# Edits to a minibinder against a Dialister HD domain-containing protein

Target, an HD domain-containing protein from Dialister: MNISSTIASDYVRWRKFLHDNVHFLMKESEIHTEEHCARVLLFALLIAEEMKLPQDDREALGAASVFHDSRRMEDGYDTGHGDRAAAYYREYCQKGGLAYDQRVFDVMSYHDRDDPVGIKAMKQKKPPLKDEILLYKIFKDADALDRFRLGPNGLDPRFLRTKEAKRLVSYARKVWEESKK

Starting binder: VEVDPDEVVSYREMERALEEAIEASDDSGSSSEEVMAAEAKAKRLFLIFMLNNGFDPGFDDDDDDDDDDD

The predicted pose of the binder on its target:
């Protein structure tokens, strides 16, 4: 049996990028780790594959996934860590390490905010950015899918925004359980 | 990528192969052949892991690694 490797190549490339290039402020966290970002990356790419998203959308999800928690200072709410991650991503791109995508900035900047706050900000853009609100929903679902790391009741599937993410709940639980061993 | 449909790969095994590929890539003593082999293994295990969990990433319409039917 021979199968397409596009999603595998994307995952390997972003996973390597995450390990080699993304600096995390917190080194001691058990729940906001490189490994958490890797699982979020996995879920975002699986949702994107199921939706058959274009490659530039998949690239945006990859970048958001690997950077999104890198500027956390604590494991609690840490309001504003989304803005710090977005600024770090922008600085990284300005140094030539990655092509800048404003959608990545916005998704990360609002990922720690209630959905209506992010969606309202994105709807006000002129011109609107391609698929930005969809990417926001996908990313927040991918991030939420790793909530089993917080405990067996960490994720309430009723809060998931996409049907693709809802279909991944059992898979996400299994991934967390397997990652502990 | 050639896949045995009966092969089972856990998330941890897939991630271990990725860690090994990253280590090979970062090690100045690794040959390009070693790095490419480790990356190919990681991609292969990733795809098996997806299939084990019900994901269908699409198939190359291909038997035996890209043979052309002439």

Every structure and binding outcome below was computed, and none was measured.

Variant 1. With P57V and D60N, the binder was predicted to associate less readily than the incumbent, here the starting design. Loop position 57 traded faint contact with target I7 and E49 for faint contact with N2 and I3, while 60 stayed unengaged. The pose shifted, and binder V1 and V3 lost their backbone pairing with the target's N-terminal strand. New contacts from binder F55 and D56 apparently did not compensate.

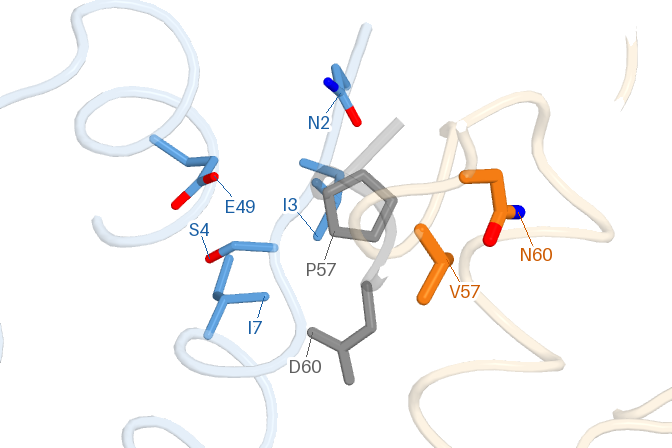
P57V and D60N near target N2, I3, I7 and E49, with old side chains gray, new ones orange and target residues blue. Here and below, any dashes link polar atoms that lie close in one sampled model; some don't hold up in repeat predictions, and the text doesn't count them.

Variant 2. Making L18T and D60N was predicted to improve binding. In the first helix, the smaller, polar T18 still packed on target Y11 and R15 but no longer reached V12. N60 grazed target S4, and binder P57 settled against I3. These contacts did not clearly explain the gain. Both edits were carried forward.

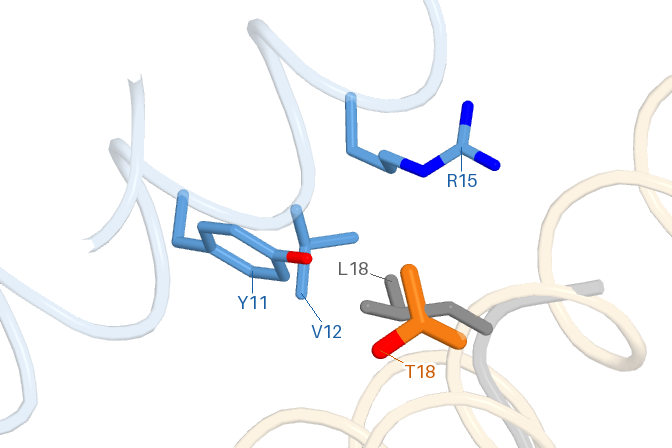
L18T beside target Y11, V12 and R15.

Variant 3. Adding A21Y and F49I tightened the modelled grip on the target. A21 had made no lasting contact, whereas Y21 reached from the first helix to target V12 and K16. In the second helix, I49 largely gave up the phenylalanine's packing on target Y171. A ring covering valine and the nonpolar stem of lysine plausibly helped, though neither edit was tested alone. Both joined the incumbent.

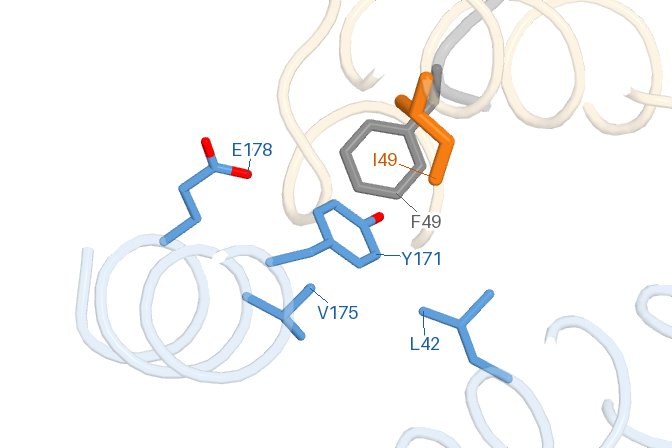
F49I near target L42, Y171, V175 and E178.

Variant 4. With E2M and I49E, the predicted complex seemed about as tightly bound. Strand position 2 only brushed target M1 and N2, before and after. E49 packed on and hydrogen-bonded to target Y171, but brought its negative charge near E178, perhaps cancelling the benefit. The incumbent stayed.

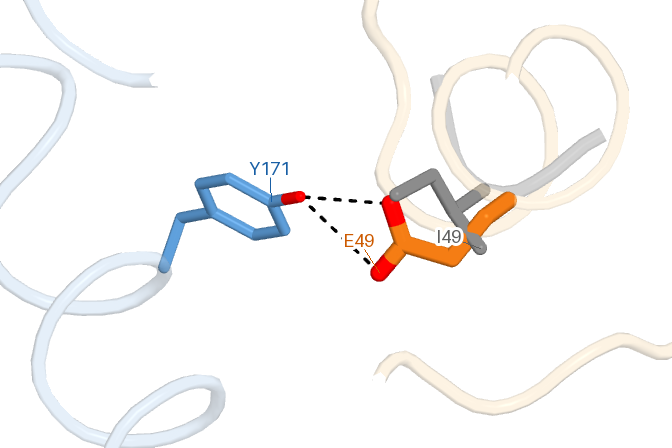
I49E beside target Y171.

Variant 5. P5I with Y21I, set against the incumbent, was at a large disadvantage in predicted binding. Loop residue I5 packed on target M1 as proline had. I21 kept target K16 but lost V12, and neighbouring binder I22 came away from R15 and K16. Removing the ring may have unsettled this stretch of helix, although P5I could also have contributed. Neither edit was kept.

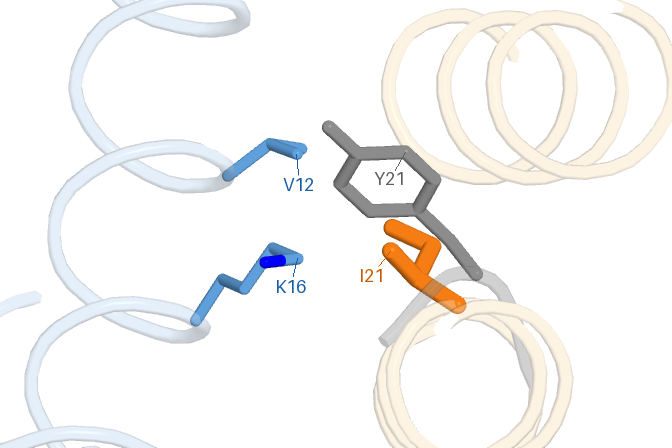
Y21I beside target V12 and K16.

Variant 6. Carrying Y21I and F46I, the binder was predicted to associate far less readily than the incumbent. This time I21 touched both target V12 and K16. In the second helix, F46 had spanned target I7, A8, Y11 and L42, but I46 reached only A8 and Y11. Binder Y11 also lost its packing on target E178. Branched side chains probably covered these surfaces less well than broad rings. Both edits were dropped.

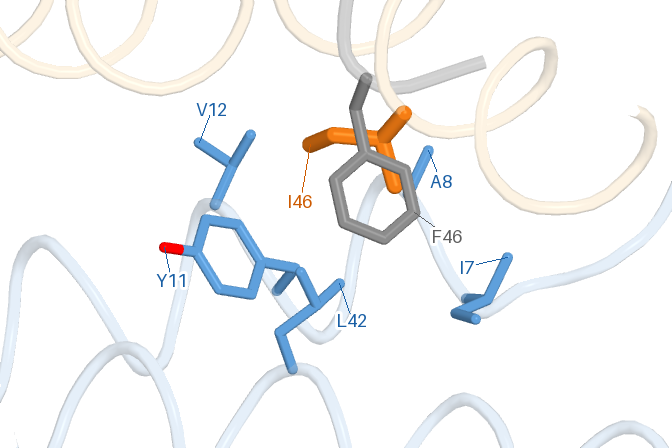
F46I among target I7, A8, Y11, V12 and L42.

Variant 7. Making E15M and P57V left predicted binding essentially untouched. M15 gave up the glutamate's hydrogen bond to target Y11 and salt bridge with R15, suggesting that these added little. V57 packed on target I3 as proline had, so valine here did not always bring the penalty of variant 1. The incumbent remained.

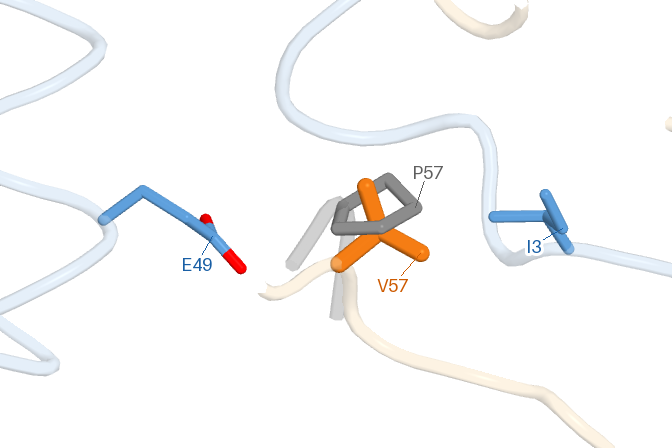
P57V near target I3 and E49.

Variant 8. Introducing Y11M and F59K loosened the modelled grip. Binder Y11, in the first helix, had packed on target R39, L42, V175 and E178, with a backbone hydrogen bond to E178. M11 retained only L42 and V175, while loop position 59 stayed marginal. A narrow, flexible chain seemed a poor substitute for the ring. The edits were discarded.

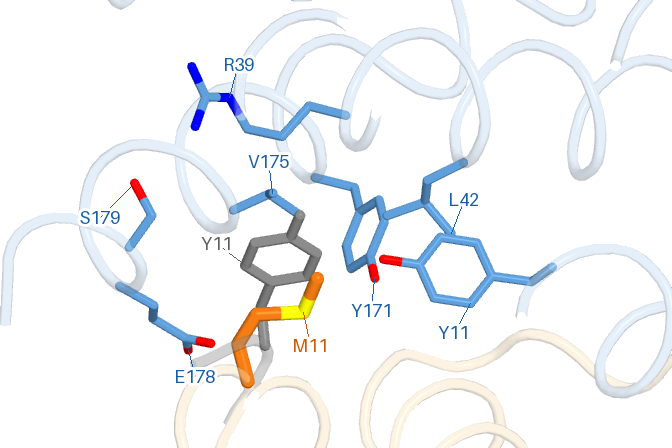
Y11M among target R39, L42, V175 and E178.

Variant 9. With Y11R and F59Y, the predicted complex seemed more loosely bound. R11 packed only on target V175 and formed no salt bridge with E178, while Y59 lost the phenylalanine's faint touch on I3. Arginine probably fitted badly on a partly hydrophobic patch that already held target R39. The incumbent stood.

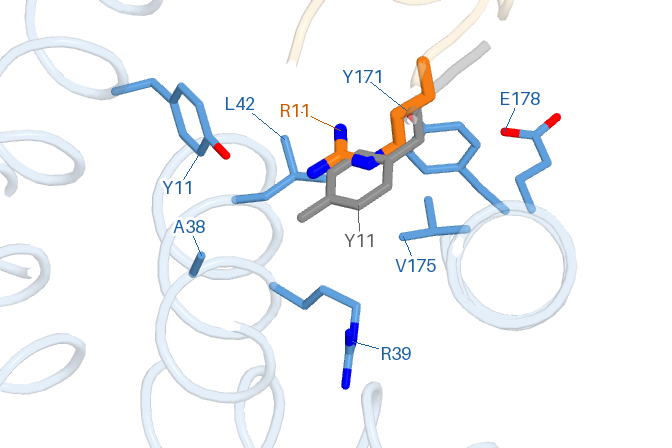
Y11R among target R39, L42, V175 and E178.

Variant 10. F46P with G58H lost to the incumbent in predicted binding. P46 kept target I7 and Y11 but lost A8 and L42, and loop residue H58 merely skimmed I3, S4 and E49. Proline is small and disrupts helical hydrogen bonding, either of which may have mattered. As in variant 6, binder Y11 stopped packing on target E178. Neither edit was retained.

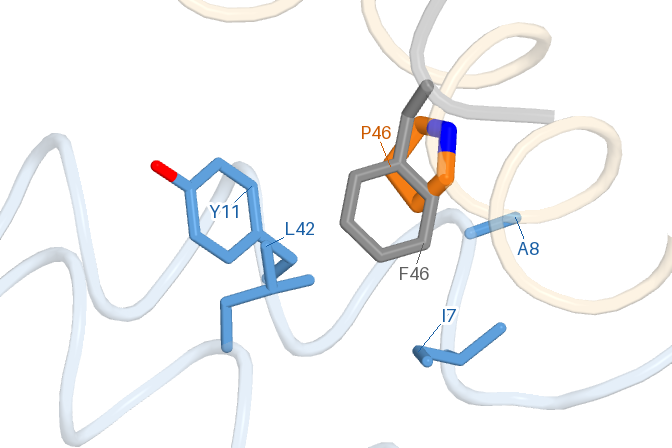
F46P among target I7, A8, Y11 and L42.

Variant 11. With V1I and D63S, the binder was predicted to associate about as readily as the incumbent. I1 preserved the backbone pairing with target I3 and packing on S5, though not the hydrogen bond to N2. Both valine and isoleucine suit strands. Position 63, in the acidic tail, had no stable contact either way. The incumbent was unchanged.

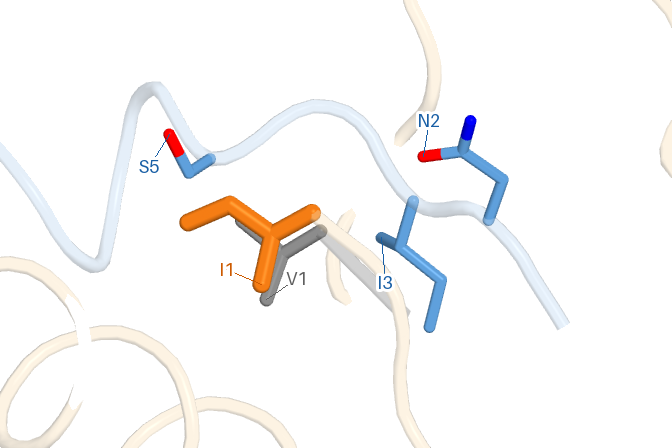
V1I beside target N2, I3 and S5.

Variant 12. Making S25A and N60Y had little effect on predicted binding. In the first helix, A25 replaced a hydrogen bond to target K16 with packing on it. Y60 rested on target S4, where N60 had no consistent contact. A small polar serine probably offered the ring little to bury. Neither edit was adopted.

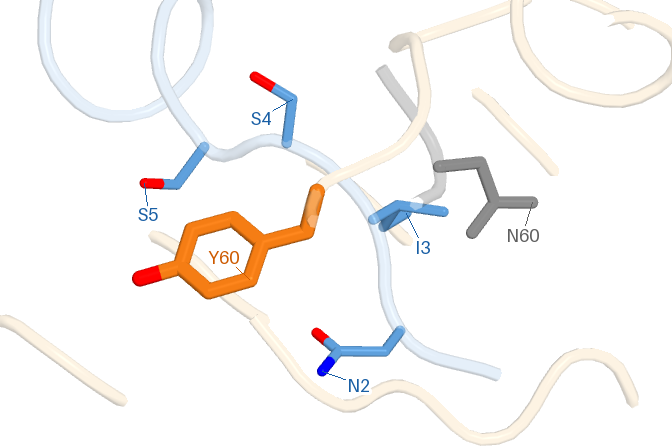
N60Y near target N2, I3, S4 and S5, with the old binder superimposed on the new pose.

Variant 13. Adding E19R and D26N left the modelled grip about the same. Position 19 only grazed target R15 with either charge. At the end of the first helix, D26 had formed a salt bridge with target K16 while lying near the like-charged D20, and N26 hydrogen-bonded to both. Losing attraction and repulsion together may have balanced out. The incumbent stayed.

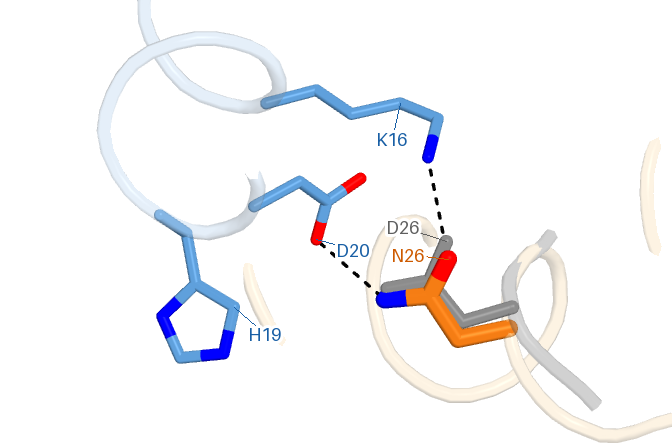
D26N beside target K16, H19 and D20.

Variant 14. With R12E and E19D, the predicted complex seemed just as tightly bound. R12 had packed on the target's terminal K181 and hydrogen-bonded to its backbone, whereas E12 only brushed E178. D19 gained a salt bridge with target R15. These first-helix changes either offset each other or each mattered little. Neither was carried forward.

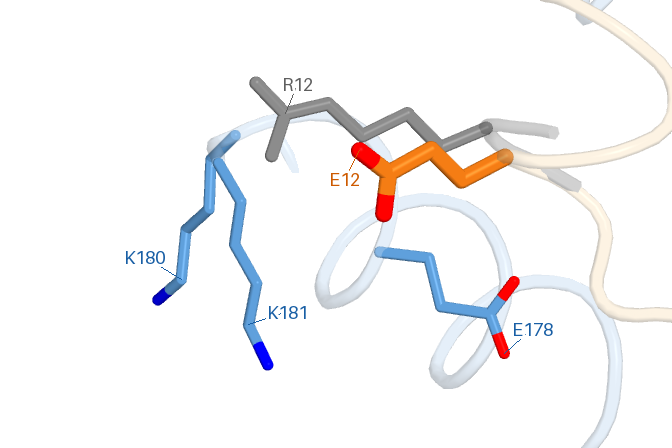
R12E near target E178, K180 and K181.

Variant 15. S10T with Y11F tied with the incumbent in predicted binding. T10, just before the first helix, packed on target E178, which serine had only grazed. F11 reproduced the tyrosine's packing on target R39, L42, V175 and E178, and its backbone hydrogen bond. Alongside variants 8 and 9, this suggested that the ring mattered and the hydroxyl did not. The incumbent held.

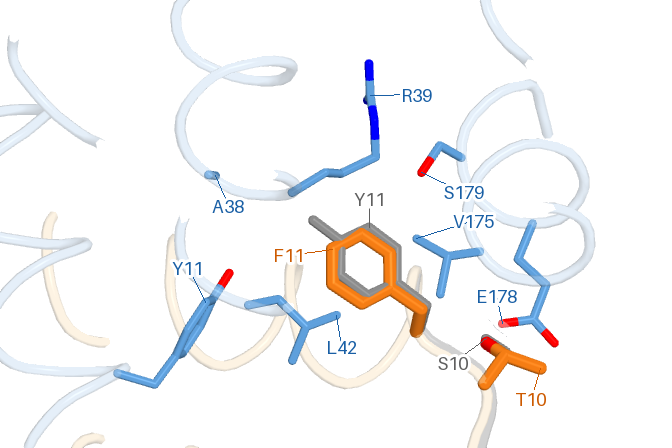
Y11F and S10T near target R39, L42, V175 and E178.

Variant 16. Carrying E15F and F59Y, the binder was predicted to associate about as readily as the incumbent. F15 exchanged polar bonds with target Y11 and R15 for packing on R15 and E35, and Y59 packed on target M1 and I3. The tolerance of F59Y here pointed to Y11R as the likelier liability in variant 9. Neither edit was kept.

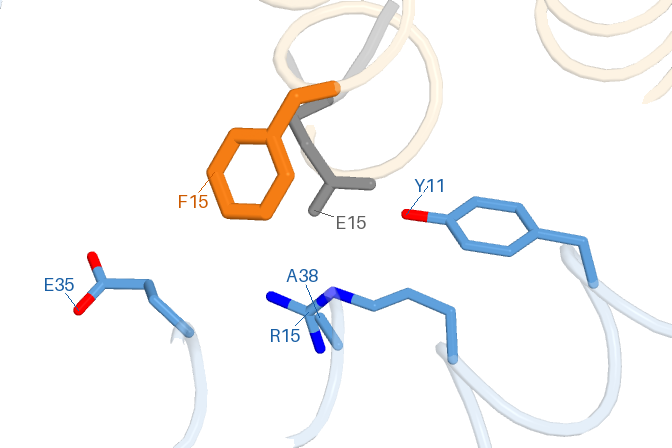
E15F near target Y11, R15, E35 and A38.

The best design was variant 3, carrying L18T, A21Y, F49I and D60N. Its interface was confidently modelled, and its predicted binding was far better than the starting design's.

Final binder: VEVDPDEVVSYREMERATEEYIEASDDSGSSSEEVMAAEAKAKRLFLIIMLNNGFDPGFNDDDDDDDDDD

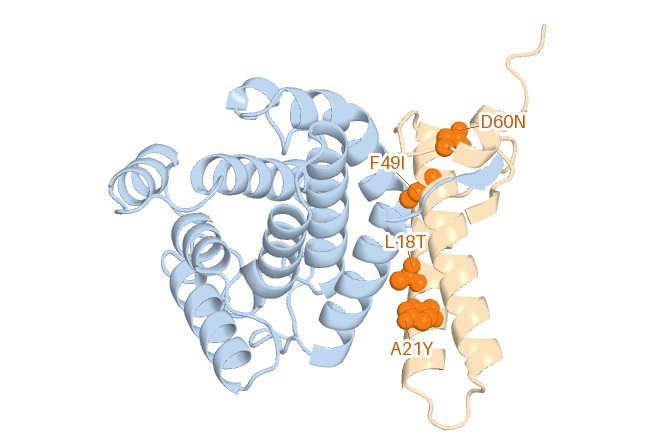
The final complex, with the target pale blue, the binder pale orange and side chains that differ from the start as orange spheres.

The predictions favored aromatic rings at three binder positions, though this was inferred from paired edits. They were tyrosine or phenylalanine at 11, against target R39, L42, V175 and E178; tyrosine at 21, over V12 and K16; and phenylalanine at 46, across I7, A8, Y11 and L42. The better models also kept binder V1 and V3 paired with the target's N-terminal strand. Binder I22, L47, M50, L51 and F55 supplied further hydrophobic packing but were never varied.

Changes at binder positions 12, 15, 19, 25 and 26 were tolerated, and none brought a predicted gain. The predictions argued against methionine or arginine at 11, isoleucine at 21, isoleucine or proline at 46, and loop changes that disturb the strand pairing.